Antibody variants against a KTSC domain-containing protein

The target is a KTSC domain-containing protein from Gammaproteobacteria: MTSLISFNITKTFPMIVSGNSYTISFAENVDEFVIFVSNDSNGKQSKYHFDRDTASDFKHYHDEDLHNQVLEVIRSDIQNGIV

The starting antibody Fv, numbered sequentially along each chain, is: VH: EVQLVESGGGLVQPGGSLRLSCAASGFIFRYFNMNWVRQAPGKGLEWVGEIKPLFDGSTTHYAESVKGRFTISRDDSKNSLYLQMNSLKTEDTAVYYCARGDAFLYISGEDDDRTNPWGQGTTVTVSS VL: DIVMTQTPLSLSVTPGQPASISCKSSQSLVTPTGKNRLNWVLQKPGQSPQRLIYEASNRDSGVPDRFSGSGSGTDFTLKISRVEAEDVGVYYCMQYYSLTTFGQGTKLEIK

Predicted starting complex, target first:
């Protein structure tokens, strides 16, 4: 059976890293959160995802939104040529 | 290919110390919880402890049998996991395995092997 | 700590016959999103442990489809529909809901 689960986009905003422009989209479904990272110059897309249990545990232990921490990971990965 | 390679095992007297290392490759080490698991001769698997990613505060947790004597650390720049064992007892004699836990974060377009690989193990013998 | 109890502790099976291993936890392993934090691990003779099943029911890459996991909450089962000689070893259930603990292991032998 083919899965038909899709993500609902909840927020979209730009990110500039070392002079290069990226489009960031937050999305989610019942199971997980996703952050889409689109390189505006070439259209390549990466997605970072973490499940809701992970986000809930992170909030419990750190009193922080895991999205913010993942954005810092994305920035670092771009700077290091990973994304 | 995902690999975990333990080293540093050996023969040590009771009360002694030993430091185990685990070299990781083939995956994004900093995204994963990491574990130490041991197996005494002829016995089952026993969890020793874990260390969370830096993104989760590098928090450590330990089995009661080793708490206060063993310390887990990680160096993400070297893709390495460590187990410092102090005040060793004969009951600490075991094969020690490095085990990759769940990913804290997944990235599409990377090799996303969700297998929890285990290393080959390194043997620690504590005897007089 | 969450106690994991396996039954049976030893199982002798004629090749081609099914096998079933039970694992019970002292507490529910279900997360708020309905996922079971339970894995099945096999240690073949002379080898390192290897994960077979994650999240109670998902087979790892390369694991034959004769292996299946089921159950939820506190009761979990690993089934092998047709045991083969290569399946011998010790099977452990492993929870990772709160810290990590293993069941005692179930030794599977061919008779």

All structures and effects on binding described here are computed, and none has been tested experimentally.

Round 1 combines heavy-chain I107L, S108K and R114E with light-chain T33K, and the interface is predicted to become much weaker than in the starting design. Originally, I107 and S108 of CDR-H3 lie along a target strand at Y48 and K47, R114 grazes target H49, and T33 of CDR-L1 hydrogen-bonds to target D53. The variant has no reliable modeled placement, so the loss cannot be traced to any one substitution. The start remains the working design.

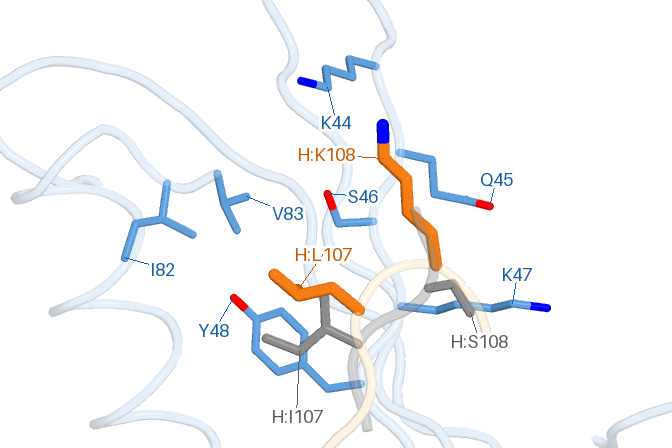
Heavy-chain I107L and S108K near target K47, Y48 and V83, with old side chains in gray, new ones in orange and target residues in blue. These views use one predicted model apiece and draw its polar contacts as dashes; the description keeps to bonds found in a majority of the models.

In round 2, the heavy-chain I107L variant is predicted to engage the target far more strongly. Isoleucine rests against target Y48, whereas leucine also reaches V83. Moving the branch one carbon farther from the backbone probably gives a better fit to this hydrophobic patch. Heavy-chain D56 loses a backbone hydrogen bond to target H62, apparently at little cost. L107 enters the working design.

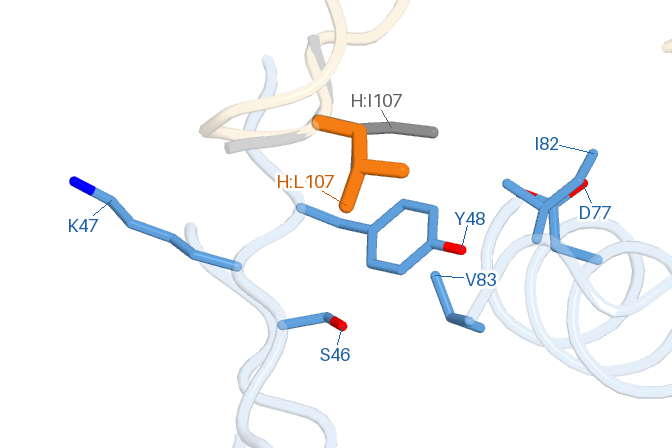
Heavy-chain I107L beside target Y48, I82 and V83.

Round 3 introduces heavy-chain F55N, L105A and L107Q with light-chain T33Y, a set that strongly disfavors predicted binding. In CDR-H3, L105 sits among target Y48, F50, V70 and V73, and alanine keeps only F50 and V70. Heavy-chain N55 loses target V73 and Q107 loses V83, while light-chain Y33 trades a hydrogen bond to target D53 for packing against R52. Lost hydrophobic burial is the likely cause, though the individual shares are unknown.

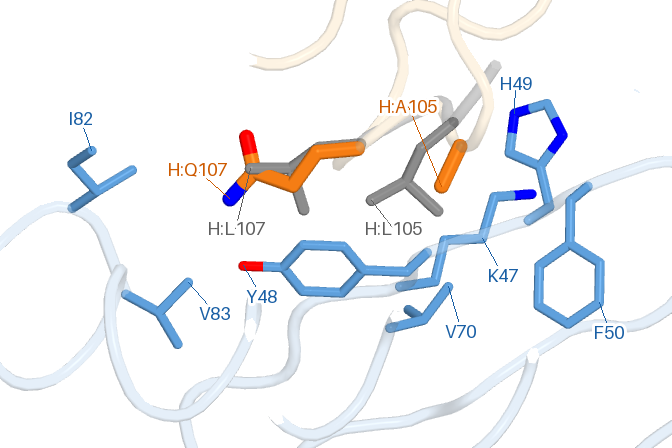
Heavy-chain L105A and L107Q with target Y48, F50, V70 and V83.

Under heavy-chain L54K, in round 4, the interface is expected to become neither stronger nor weaker. Neither side chain makes a lasting contact from this CDR-H2 position, which probably explains why a charge is tolerated. Heavy-chain D56 regains its backbone bond to target H62 and L107 slips off target V83, suggesting that both contacts are marginal. The working design keeps L54.

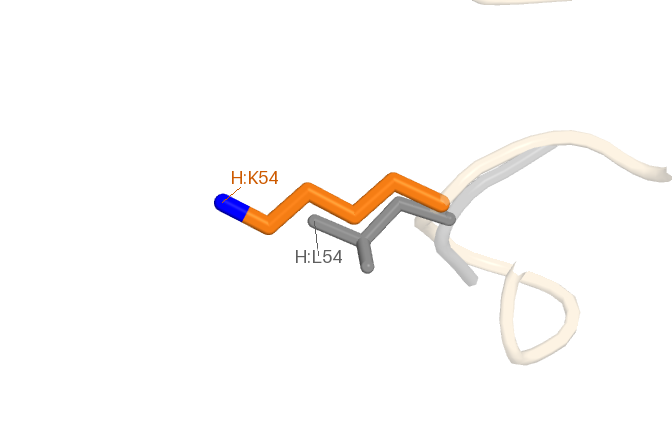
Heavy-chain L54K, with no target residue near enough to be drawn.

The round 5 variant, carrying heavy-chain R30E and F55D with light-chain T33Y and K35Y, is predicted to engage the target far less strongly. It removes the salt bridges from heavy-chain R30 to target D77 and from light-chain K35 to target D51, along with the F55 ring that lies against target Q69 and V73. Adding carboxylates opposite an acidic surface plausibly compounds the loss, but there is no dependable model of the complex to confirm this.

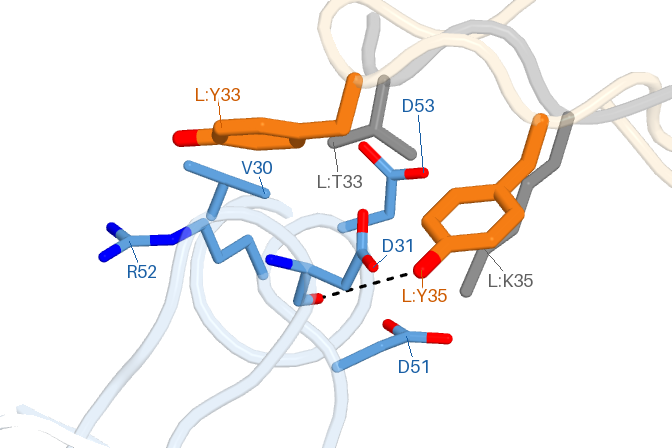
Light-chain K35Y and T33Y near target D31, D51, R52 and D53.

In round 6, heavy-chain R30I and L107P with light-chain T33S and R37K strongly disfavor computed binding. The antibody's position becomes uncertain, leaving only the old contacts to reason from. Isoleucine cannot replace the R30 salt bridge to target D77, and proline may distort CDR-H3 where leucine meets target Y48 and V83. The light-chain substitutions, both near target D53, are chemically milder but are not tested separately.

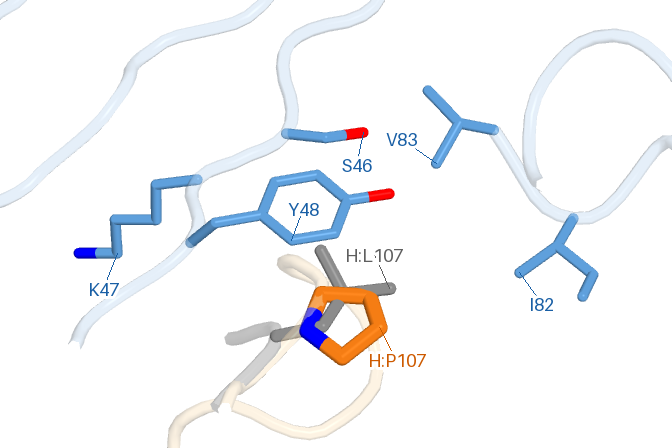
Heavy-chain L107P beside target K47, Y48 and V83.

Round 7 makes heavy-chain Y106L, L107I and S108N, under which the modeled interface becomes weaker. The backbone pairing with target H49 and K47 survives, and N108 even adds packing against target S46 and a hydrogen bond to the K47 backbone. I107, however, no longer reaches target V83. Given round 2, the return to isoleucine is the likeliest cause, and the working design keeps its leucine.

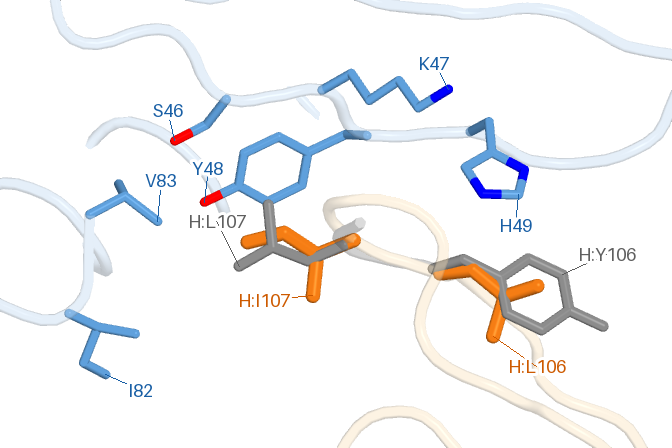
Heavy-chain L107I and Y106L with target Y48, H49 and V83.

In round 8, the heavy-chain Y106T variant is predicted to engage the target about as strongly as the working design. Like tyrosine, threonine lies against target H49 and pairs with it through a main-chain hydrogen bond. The position seems to contribute chiefly through its backbone, with little need for an aromatic ring. Y106 stays.

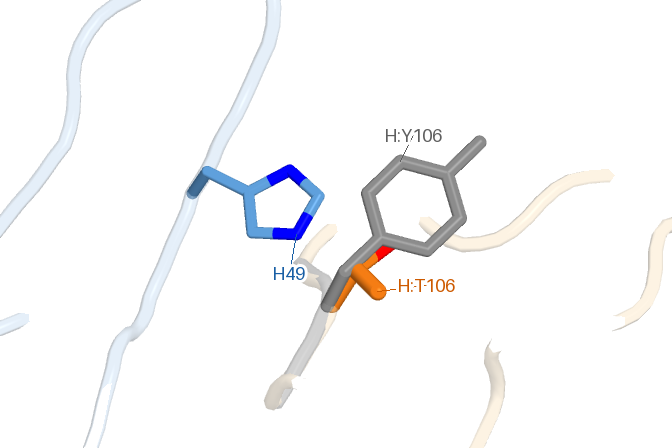
Heavy-chain Y106T next to target H49.

Heavy-chain S108R, in round 9, disfavors predicted binding. The main-chain hydrogen bond to target K47 persists, but the packing against that residue is gone. A small neutral serine can sit close to the lysine, whereas a long, positively charged arginine probably turns away from it. The substitution is not kept.

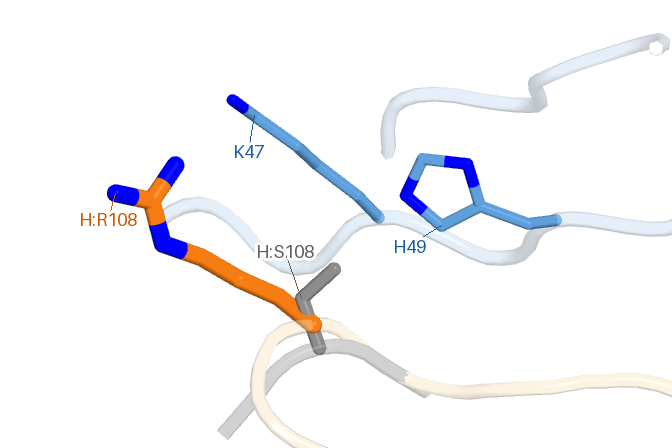
Heavy-chain S108R near target K47 and H49.

With heavy-chain Y31R, D56S and F104T and light-chain P32R in round 10, the interface is expected to become much weaker. In the working design, Y31 of CDR-H1 covers target V73 and hydrogen-bonds to D77, D56 bonds to target H62, F104 meets target T54, and P32 just brushes target D53. Removing both aromatic rings from the target's helices is plausibly costly, although the variant yields no trustworthy arrangement to inspect.

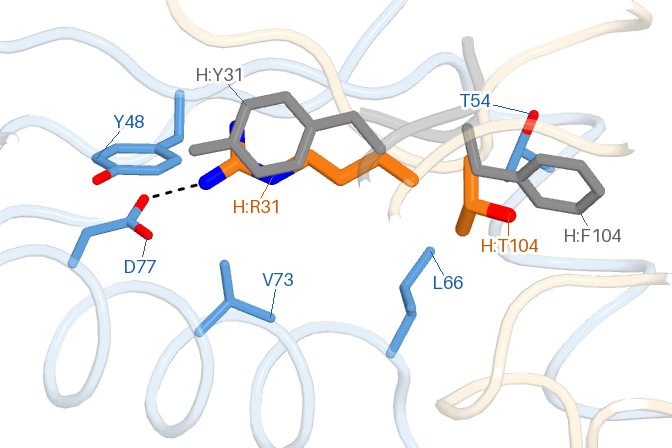
Heavy-chain Y31R and F104T with target T54, L66, V73 and D77.

The round 11 variant, with heavy-chain F55L and A103G and light-chain T33H, is predicted to engage the target far more strongly. H33 gives up threonine's side-chain hydrogen bond to target D53 but keeps the backbone one and extends over target R52, while light-chain K35 gains a salt bridge to target D31. On the heavy chain, L55 retains target Q69 but loses V73, L105 loses target F50, and G103, like alanine, makes no persistent contact. The visible gains are in CDR-L1, though glycine could also relax CDR-H3. All three substitutions enter the working design.

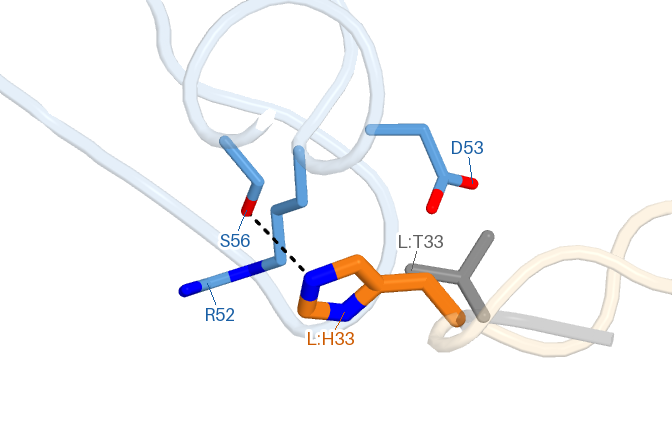
Light-chain T33H beside target R52, D53 and S56.

In round 12, heavy-chain F104G strongly disfavors modeled binding. The phenyl ring occupies a largely hydrophobic patch formed by target T54, F58 and L66, while glycine only skims the target surface. Heavy-chain L55 picks up target F58, but this apparently cannot make up for leaving the patch mostly uncovered. The working design keeps F104.

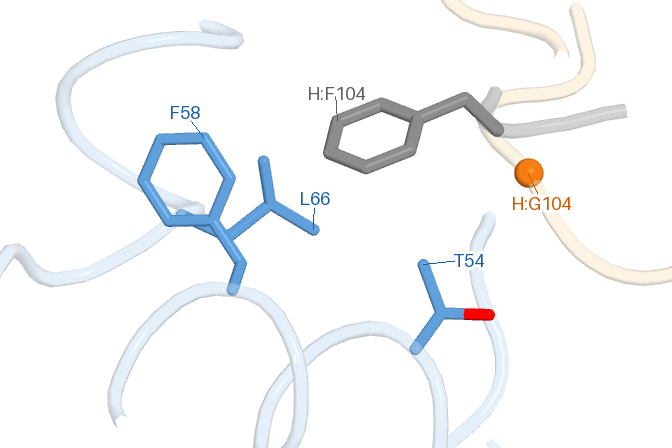
Heavy-chain F104G with target T54, F58 and L66.

Under heavy-chain L55F and G57L with light-chain H33T, in round 13, the predicted interface becomes much weaker. F55 recovers target V73 and L57 reaches target H62, but T33 loses target R52. Light-chain K35 also loses its salt bridge to target D31, and light-chain R37 switches from target D51 to D57. Undoing much of round 11 may account for the drop, as may replacing a glycine that could be important to the shape of CDR-H2.

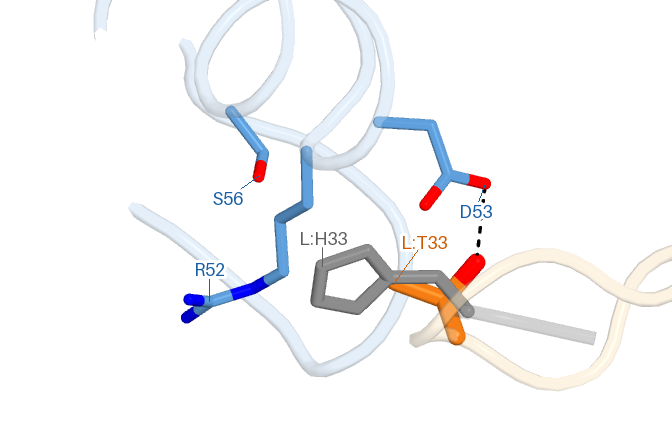
Light-chain H33T near target R52, D53 and S56.

In round 14, the heavy-chain D56L variant is expected to engage the target far less strongly. Aspartate's hydrogen bond to target H62 gives way to leucine packing against F58, and heavy-chain F104 loses its hold on target T54 and F58. It looks as though the two hydrophobic side chains compete for one patch, so a polar contact is sacrificed and existing packing is disturbed as well.

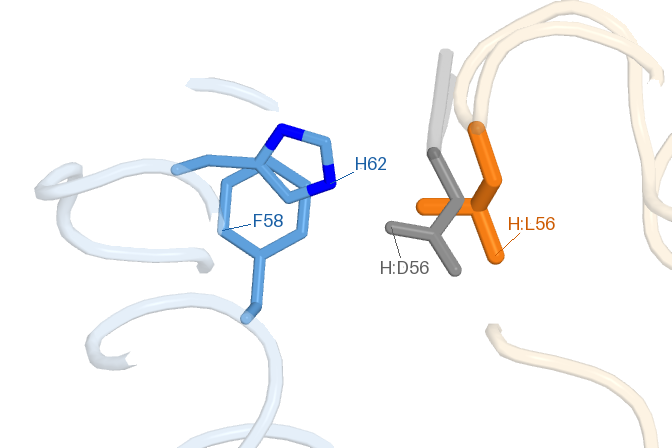
Heavy-chain D56L beside target F58 and H62.

Round 15 brings heavy-chain F104W, L107N and S108D with light-chain K35N, which together strongly disfavor predicted binding. Tryptophan keeps target T54 and F58 but misses L66, and the polar N107 all but leaves target Y48. N35 exchanges the salt bridge to target D31 for a hydrogen bond to D53, and heavy-chain D56 lets go of target H62. D108 adds contacts with target S46 and K47, presumably too little to offset these losses.

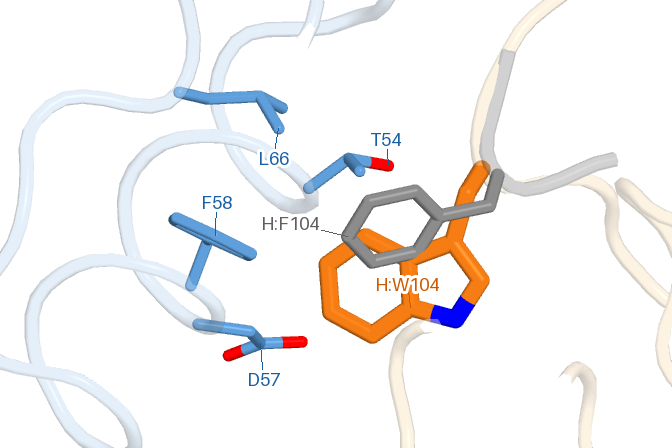
Heavy-chain F104W with target T54, D57, F58 and L66.

With heavy-chain D56F and Y106Q and light-chain H33D and R37I in round 16, the computed interface becomes weaker. The antibody also docks differently. F56 lies against target F50, T54 and L66, and the backbone of Q106 pairs with target K47 instead of H49. D33 moves to target F7, uncomfortably near the negative charge of E32, and I37 has nothing to replace the salt bridge to target D51. Making CDR-L1 more acidic probably hurts, but the rearrangement obscures individual effects.

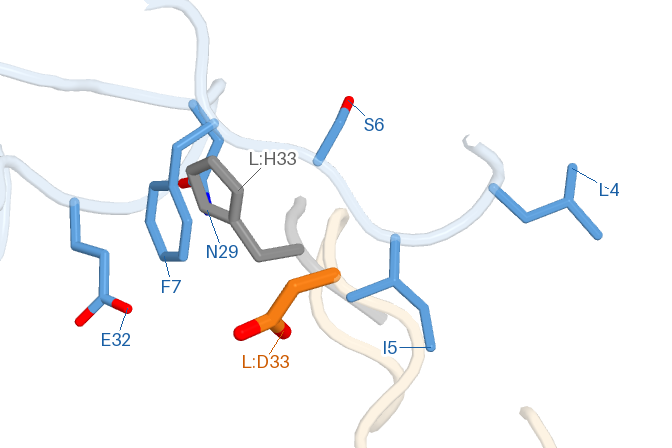
Light-chain H33D near target F7 and E32, with the old binder superimposed on the new pose.

The round 17 variant, heavy-chain D56L and G57L with light-chain H33T, is predicted to engage the target far less strongly. L56 covers target T54, F58 and L66 and L57 meets F58 and H62, while heavy-chain F104 loses F58 and L66, again suggesting competition. As in round 13, the light chain loses its packing against target R52 and its salt bridge to D31. New contacts from heavy-chain L105 to target F50 and from S108 to target H49 do not appear to compensate, and the working design stands.

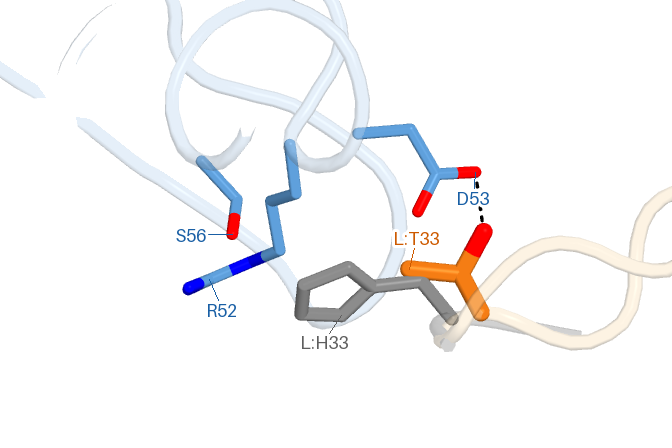
Light-chain H33T with target R52, D53 and S56.

In round 18, heavy-chain N33P, L55F, D56L and F104G together favor predicted binding. L56 takes over target T54 and L66 as G104 withdraws, and position 55 shifts from target Q69 to L66, V70 and V73. Heavy-chain L105 regains target F50 and heavy-chain D112 hydrogen-bonds to target H49, although light-chain R37 loses target D51. D56L and F104G are each very unfavorable alone, so the natural inference is that removing the CDR-H3 ring makes room for CDR-H2 to fill the patch. P33 makes no stable contact, and its part is unexplained. All four substitutions are kept.

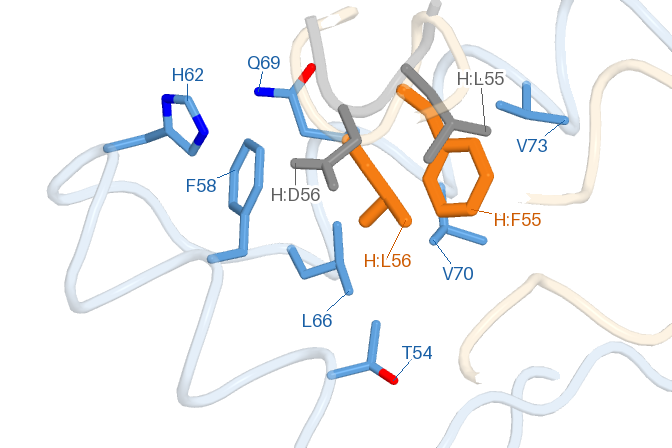
Heavy-chain L55F and D56L among target T54, F58, L66, V70 and V73.

The best design overall carries heavy-chain N33P, D56L, A103G, F104G and I107L and light-chain T33H, with heavy-chain position 55 back at phenylalanine. Its interface is modeled with confidence, and it is predicted to bind far better than the start.

Its sequence is: VH: EVQLVESGGGLVQPGGSLRLSCAASGFIFRYFPMNWVRQAPGKGLEWVGEIKPLFLGSTTHYAESVKGRFTISRDDSKNSLYLQMNSLKTEDTAVYYCARGDGGLYLSGEDDDRTNPWGQGTTVTVSS VL: DIVMTQTPLSLSVTPGQPASISCKSSQSLVTPHGKNRLNWVLQKPGQSPQRLIYEASNRDSGVPDRFSGSGSGTDFTLKISRVEAEDVGVYYCMQYYSLTTFGQGTKLEIK

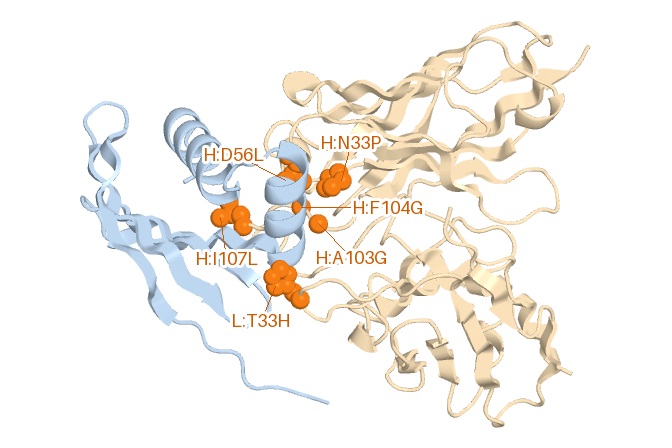
The whole final complex, with the target in pale blue, the binder in pale orange and side chains that differ from the start as orange spheres.

The predictions favor a binder that pairs with the target's K47 to H49 strand and covers the hydrophobic surface beside it. Heavy-chain positions 106 and 108 supply the backbone hydrogen bonds, with tyrosine or threonine acceptable at 106 and serine preferred to arginine at 108. Leucine suits heavy-chain 107, against target Y48 and V83, and heavy-chain L105 spans the strand and the helix bearing V70 and V73. The patch around target T54 and L66 appears to want hydrophobic filling from one loop at a time, either by heavy-chain F104 or, in the best combination, by heavy-chain F55 and L56 with glycine at 104.

Around this core, the favored designs meet target aspartates with positive charges and hydrogen-bond donors: heavy-chain R30 and Y31 at D77, light-chain T31 and H33 at D53, light-chain K35 at D31 and light-chain R37 at D57 or D51. None of these is varied alone, so their separate worth is less certain, and light-chain E55 remains an untested like charge near target D51. The predictions argue against adding acidic residues along this rim, putting small or polar side chains in place of the CDR-H3 leucines, and leaving the target's T54 and L66 patch either empty or crowded.